Scientist: The target is a MerR family DNA-binding transcriptional regulator from Cellulosimicrobium, possibly just one domain of it.

Target sequence: MLRTSDVARATGWSVQQVRDLEALGVLPPAGRSPNGYRTFGDEHVLALRAYRGLATAVGPVVARAVLRDVRTLPLPDAAARVGALH

Starting nanobody, numbered sequentially along the chain: DVQLQESGGGSVQAGGSLTLSCTASGLDVRIHLIGWYRQAPGKERELIATILRRGPPVYKDSVQGRFIITRDNTGDNTKSTVTLQMNRLKPEDTAVYYCNTLNIITLEQTWGQGTRVTVSS

Backbone model:
């Protein structure tokens, strides 16, 4: 499990951008450690990388809307499939 | 092997309305994003409206409230018809309008031939 700063570093986003995207529902909800801080996993890293690709193609507003929409689909392993775009 | 057929376009006076249509086939409605772009003379092509599977459509600010994008799916995940109702048209809406699909997984895009819209003052 990764902390916010680890995910930000791994994906090239700022800590604030990661928090904002999680709050906007673009990412899966963060987990919580026993100490109460946010924890992230592979699905978040994949979603952040997919966001970069989509935002480059269609701009950040549409990219965020698409990722929120995909998260509600019954498609198997949607985050892993989007991550394969990298 | 996505195929796009566009229709609509033409000339209209300012304040008028036009409807554009795009029939897309050979797609998967779960992973293909369908939208409309336009390109005015001497300008870059810009995204103006995008239809989502579940959420509300997304519009560029300059067309919000005037343009309405709608989708008709036939229950076949391989086909979609998307329309763009353009109301209260202005001379600055004069452009070639393109239907587009984006595979959200591969980022591959397919473009229509474009249809010209001219709005005279």
């Amino acid at each position: 499990m990764l902390r916010t700063s680890d995910v930000a570093r791994a994906t090239g986003w700022s800590v604030q951008q990661v928090r904002d995207l999680e709050a906007l529902g673009v990412l899966p909800p963060a987990g919580r450690s026993p100490n109460g801080y946010r924890t992230f996993g592979d699905e978040h890293v994949l979603a952040l990388r997919a966001y970069r690709g989509l935002a480059t193609a269609v701009g950040p507003v549409v990219a965020r809307a698409v990722l929120r929409d995909v998260r509600t689909l019954p498609l198997p392993d949607a985050a892993a499939r989007v991550g394969a775009l990298h | 092997d996505v195929q796009l057929q566009e229709s609509g376009g033409g000339s209209v006076q300012a304040g008028g309305s036009l409807t554009l249509s795009c029939t897309a086939s050979g797609l998967d409605v779960r992973i293909h994003l369908i939208g409309w772009y336009r390109q005015a003379p001497g300008k870059e092509r810009e995204l103006i409206a995008t239809i989502l599977r579940r959420g509300p459509p997304v519009y560029k600010d300059s067309v919000q409230g005037r343009f309405i994008i709608t989708r008709d799916n036939t229950g076949d995940n391989t086909k979609s018809t998307v329309t763009l109702q353009m109301n209260r048209l202005k001379p600055e809406d004069t452009a070639v309008y393109y239907c587009n699909t984006l595979n959200i997984i591969t980022l591959e895009q397919t473009w229509g031939q474009g249809t010209r819209v001219t709005v005279s003052s």

All structures and binding effects here are predicted by computation, not measured.

In the first trial, is L52V+I104W+I105F predicted to raise, lower or preserve binding?

Colleague: To lower it, so the starting design remains the running best. The binder's Leu52 rests on target Ala65 and Val66, Ile104 on target Leu54 and Val66, and Ile105 on target Arg81 and Leu85. The variant has no reliable pose, but two aromatic rings and a shorter side chain may fit these surfaces poorly.

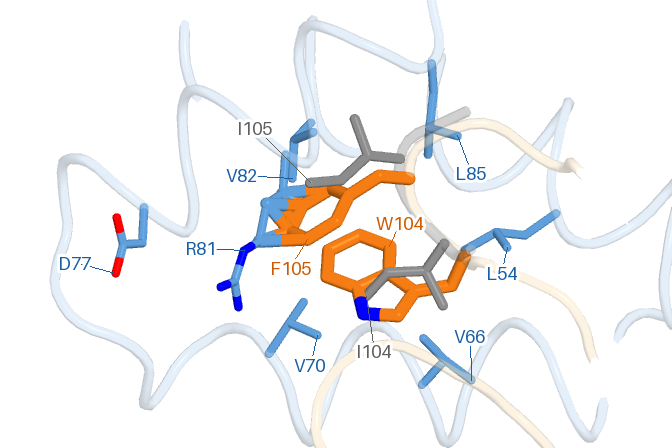
I104W and I105F near target Leu54, Val66, Arg81 and Leu85, with old side chains gray, new ones orange and target residues blue. Dashes in these pictures mark polar contacts in a single prediction; the text goes by what most predictions agree on, which may be fewer bonds.

Scientist: Does L33G+G55Y+I105T weaken or strengthen the predicted association?

Colleague: It weakens it greatly, leaving the pose uncertain. Glycine removes the side chain that binder Leu33 sets against target Val66, and threonine makes position 105 more polar. Tyrosine might also disturb the backbone hydrogen bond from binder Gly55 to target Asp69.

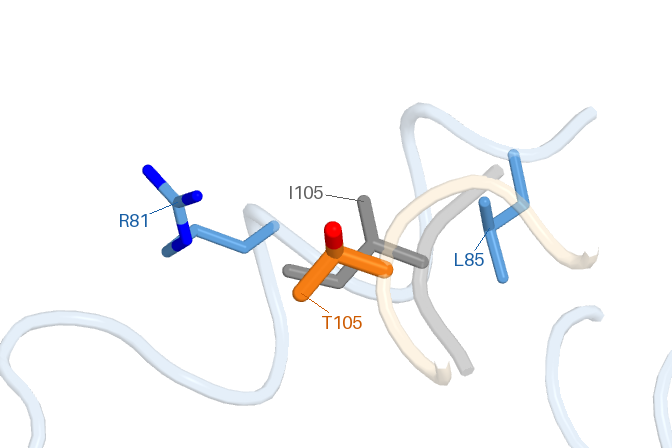
I105T, laid onto the earlier design's pose, beside target Arg81 and Leu85.

Scientist: What's your verdict on R54V+I104V: a help, a hindrance or neither?

Colleague: A predicted hindrance. Binder Arg54 hydrogen-bonds with target Asp69 and Thr72, and valine has no polar side chain to offer there. Shortening binder Ile104 may also loosen its hydrophobic fit, though no dependable pose shows either effect.

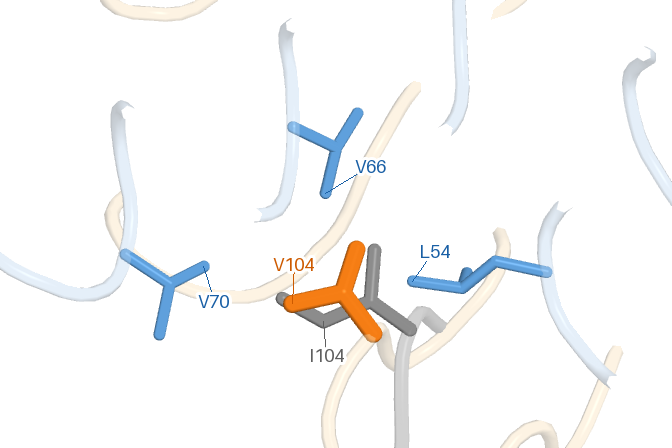
I104V with target Leu54, Val66 and Val70.

Scientist: Is L33T+L107K an improvement over the running best?

Colleague: No, it's predicted to be a large step backward. Binder Leu33 covers target Val66, and Leu107 lies against target Gly53 and Leu54. The new pose is unresolved, but burying a hydroxyl and a charge at those sites could be costly.

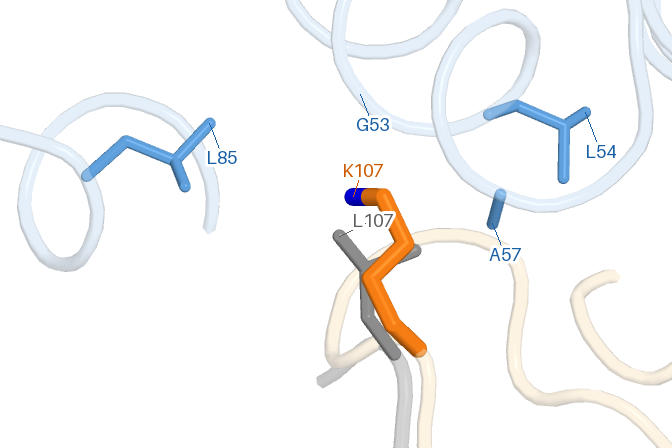
L107K with target Gly53, Leu54, Ala57 and Leu85.

Scientist: Is predicted binding preserved with L52V+R54Y+I105V?

Colleague: No, it's reduced, and the binder can't be placed with confidence. The valines shorten side chains that reach target Ala65, Val66, Arg81 and Leu85, while tyrosine removes a positive charge near target Asp69. Any of the three could be responsible.

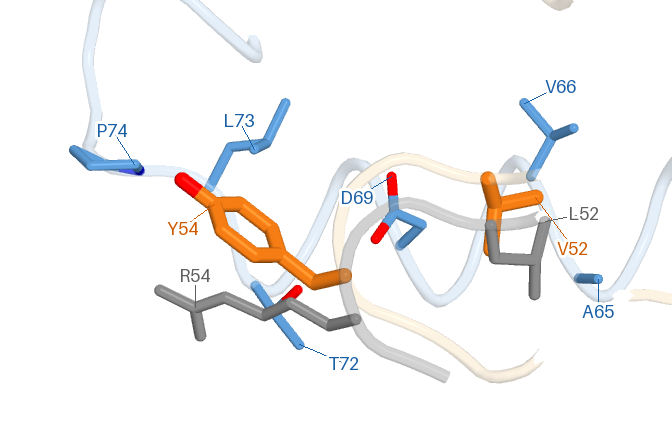
R54Y and L52V near target Ala65, Val66, Asp69 and Thr72.

Scientist: Does I31V+L52Q+L102F raise, lower or preserve binding?

Colleague: It lowers predicted binding sharply. Binder Ile31 only grazes target Leu75, as Leu102 does target Leu54 and Val58. With no trustworthy pose, I can only suggest that glutamine is too polar for target Ala65 and Val66, or that phenylalanine crowds its surroundings.

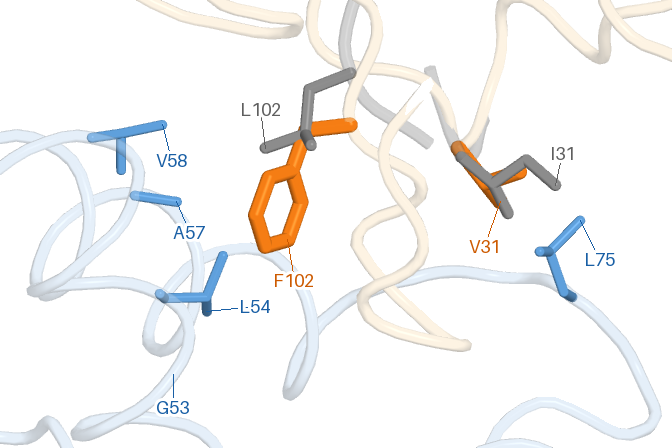
L102F and I31V near target Leu54, Val58 and Leu75.

Scientist: Does I104T+I105R weaken or strengthen the association?

Colleague: It weakens it greatly in the prediction, and no clear pose emerges. Threonine would bring a hydroxyl to target Leu54 and Val66, and arginine a like charge toward target Arg81. Both plausibly suit those sites less than isoleucine does.

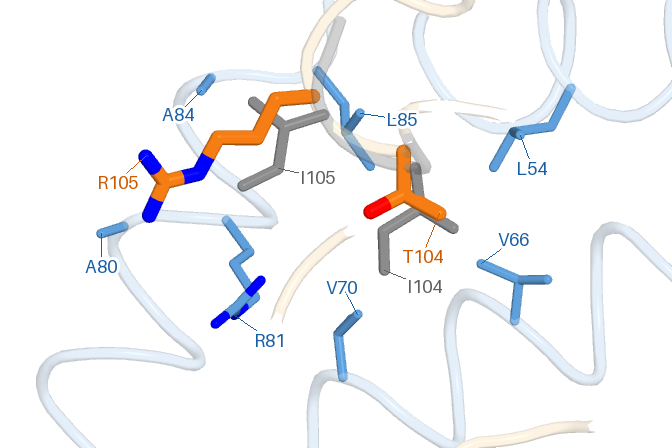
I105R and I104T near target Leu54, Val66, Arg81 and Leu85.

Scientist: How would you judge V58I+Q109K: help, hindrance or neither?

Colleague: A predicted help, so both mutations enter the running best. Binder Ile58 keeps valine's contact with target Val62 and offers an extra carbon. Binder Gln109 had no steady partner, whereas Lys109 leans on target Ala57 and hydrogen-bonds to its backbone. That added anchor may matter, but the two mutations aren't separated.

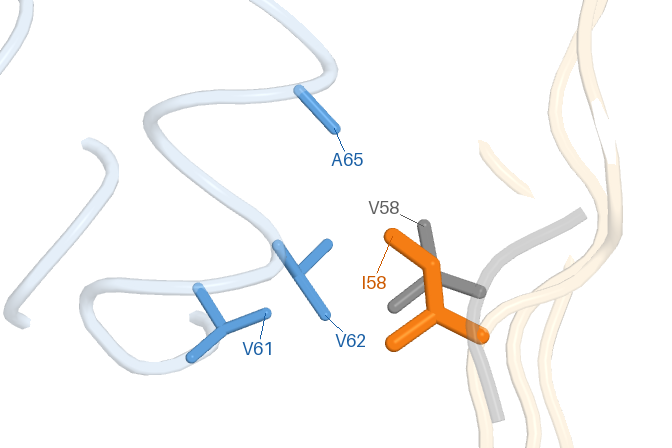
V58I with target Val61, Val62 and Ala65.

Scientist: Does R53P+R54S+L107N improve on the running best?

Colleague: No, it's a predicted step backward. In the running best, both binder arginines form salt bridges with target Asp69 and hydrogen bonds with Thr72. Pro53 keeps only a contact with target Leu73, and Ser54 hydrogen-bonds to Asp69 without a charge. Binder Asn107 retains target Gly53 but loses Leu54 and His86. New contacts from binder Leu52 and Gly55 apparently don't compensate.

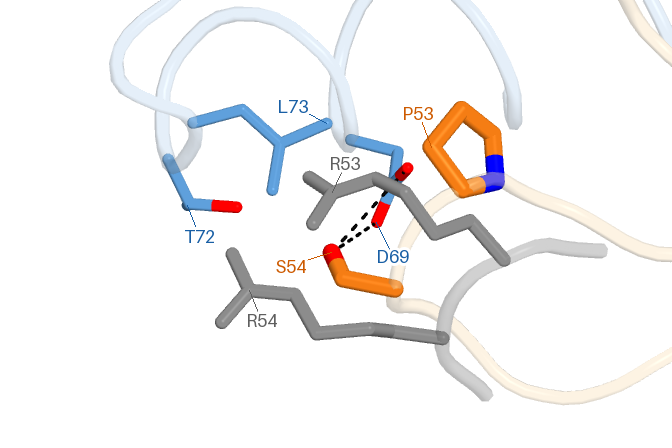
R53P and R54S with target Asp69, Thr72 and Leu73.

Scientist: Does L52H+L102N+I104L preserve binding?

Colleague: No, predicted binding falls steeply, with no convincing pose. Binder Leu52 and Leu102 sit against target Ala65 and Ala57, where polar replacements may fit poorly. Leucine at 104 stays hydrophobic, but branches differently against target Leu54 and Val66.

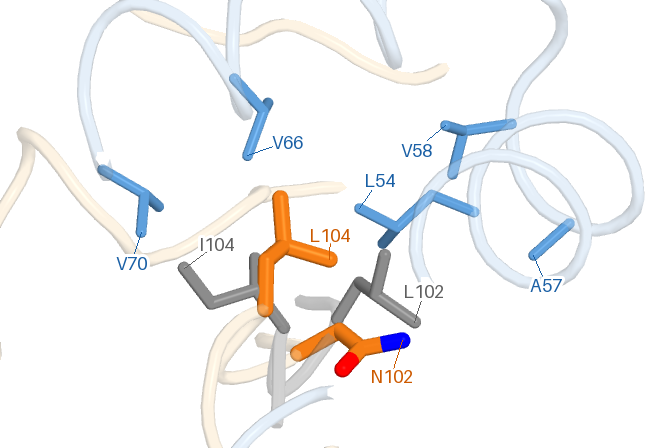
I104L and L102N near target Leu54, Ala57 and Val66.

Scientist: Would I58N+L102I+L107N raise, lower or preserve binding?

Colleague: It's expected to lower it substantially. The asparagines replace hydrophobic binder side chains that meet target Val62, Gly53, Leu54 and His86, while isoleucine reshapes the contact with target Ala57. Lost nonpolar contact is a plausible cause, though the pose is too uncertain to tell.

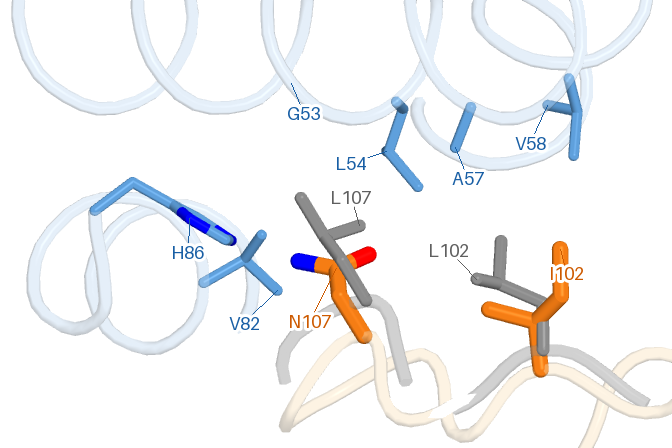
L107N and L102I, laid onto the earlier design's pose, near target Gly53, Leu54, Ala57 and His86.

Scientist: Does R30D+R53K+L107S weaken or strengthen the association?

Colleague: It's predicted to strengthen it, and all three join the running best. Like arginine, binder Asp30 touches target Leu73, but it adds a salt bridge with target Arg81, as does binder Asp28. Binder Lys53 trades a salt bridge with target Asp69 for a backbone hydrogen bond, and Ser107 hydrogen-bonds to the backbone of target Gly53 and Leu54. Better charge matching may help, but the pose also shifts, so no mutation gets sole credit.

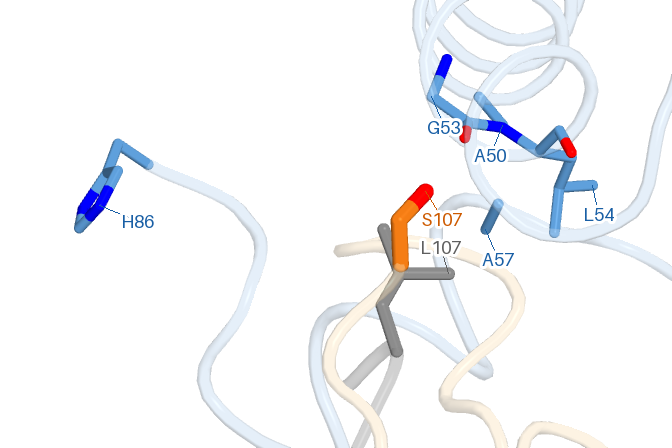
L107S with target Gly53, Leu54, Ala57 and His86.

Scientist: And your verdict on D30G+I58A?

Colleague: A major hindrance in the prediction, with no settled pose. Glycine can't reproduce binder Asp30's salt bridge to target Arg81, and alanine probably falls short of target Val62. The variant likely gives up both a charge pair and a hydrophobic contact.

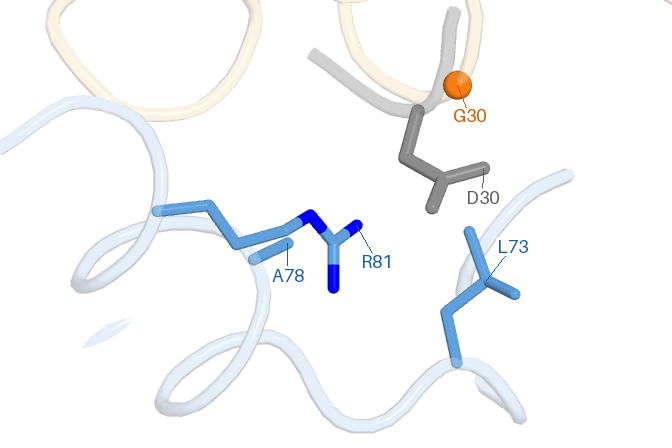
D30G, laid onto the earlier design's pose, with target Leu73, Ala78 and Arg81.

Scientist: Is I31L+I104V+S107L better than the running best?

Colleague: No, it's predicted to be far worse. Binder residue 31 moves from target Ala78 and Val82 to Arg81 and Leu85. Binder Val104 keeps target Leu54 and Val66 but no longer reaches Val70, and Leu107 swaps serine's hydrogen bonds for nonpolar contact. Binder Leu52 and Leu102 also lose contacts, suggesting a looser fit overall.

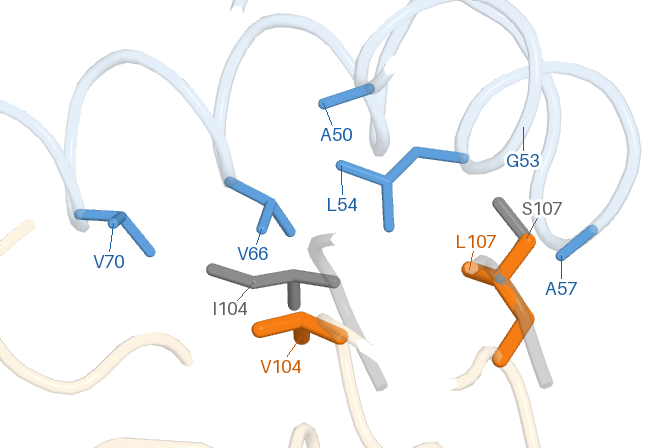
I104V and S107L near target Gly53, Leu54, Val66 and Val70.

Scientist: Is binding preserved with D30V+I58V+I105M?

Colleague: No, it's greatly reduced in the prediction. Binder Val30 touches target Leu73 and Arg81 but can't form the salt bridge, and Val58 only brushes target Val62 and Ala65. Binder Ile105 lies against target Leu46 and Ala79 in the running best, whereas methionine finds no steady partner. Each loss could contribute.

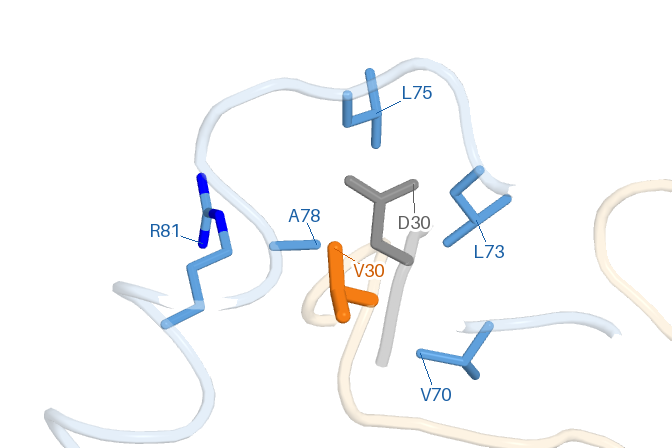
D30V near target Leu73, Ala78 and Arg81.

Scientist: Does L52K+S107G raise, lower or preserve binding?

Colleague: It lowers predicted binding severely, and the pose is indeterminate. Binder Leu52 contacts target Val66 and Asp69. Lysine might pair with the aspartate, but would bring charge against the valine too. Glycine removes binder Ser107's hydroxyl beside the backbone of target Gly53 and Leu54.

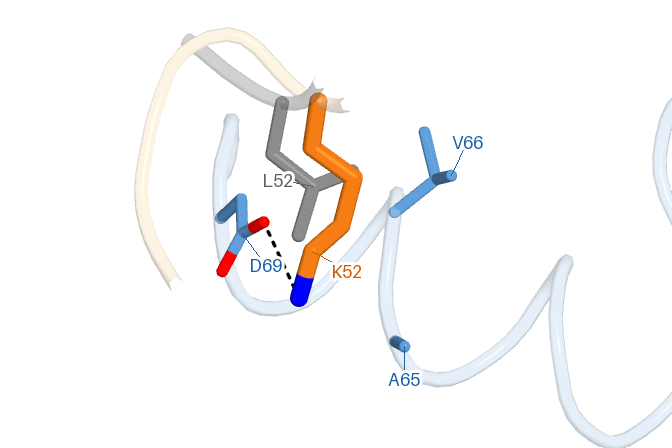
L52K with target Ala65, Val66 and Asp69.

Scientist: Does K53R+P56R+S107L weaken or strengthen the association?

Colleague: It strengthens the predicted association, so all three are kept. Binder Arg53 regains the salt bridge with target Asp69 and hydrogen-bonds to the backbone of Leu73, which may explain the gain. Binder Leu107 exchanges serine's hydrogen bonds for nonpolar contact with target Gly53 and Leu54. Binder Pro56 had no steady contact, and Arg56 sits near the like-charged target Arg68, while binder Asp30 loses its salt bridge. The contacts therefore explain the result only partly.

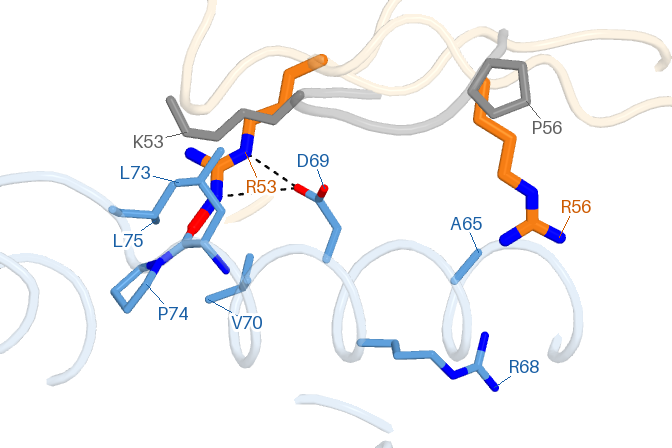
K53R and P56R near target Arg68, Asp69 and Leu73.

Scientist: Which design is best overall?

Colleague: That one, which carries R30D+P56R+V58I+Q109K relative to the start. It's predicted to bind far better than the starting design, with moderate confidence in its interface.

Final sequence: DVQLQESGGGSVQAGGSLTLSCTASGLDVDIHLIGWYRQAPGKERELIATILRRGRPIYKDSVQGRFIITRDNTGDNTKSTVTLQMNRLKPEDTAVYYCNTLNIITLEKTWGQGTRVTVSS

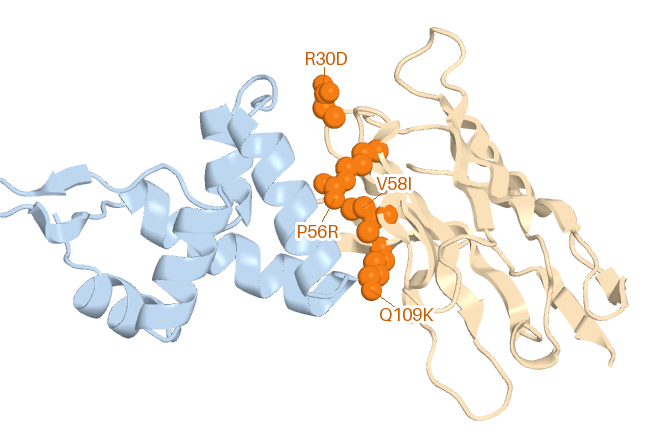
The final complex, with the target pale blue, the binder pale orange and side chains that differ from the start as orange spheres.

Scientist: What does this target want from a binder?

Colleague: The predictions favor aliphatic side chains against its helices: binder Leu33 and Ile104 at target Val66, Leu47 and Ile58 at target Val62, Leu52 at target Ala65, Leu102 at target Ala57, and Ile105 at target Arg81 and Leu85. Binder position 107, facing target Gly53 and Leu54, accommodates leucine or serine depending on the other residues.

Around that core, they favor binder arginines at 53 and 54 for target Asp69, aspartates at 28 and 30 near target Arg81, and Lys109 for the backbone of target Ala57. They disfavor shrinking the core side chains, making them aromatic or polar, or removing the charges that pair with the target. Since every trial combines mutations, these preferences are inferred from groups of changes.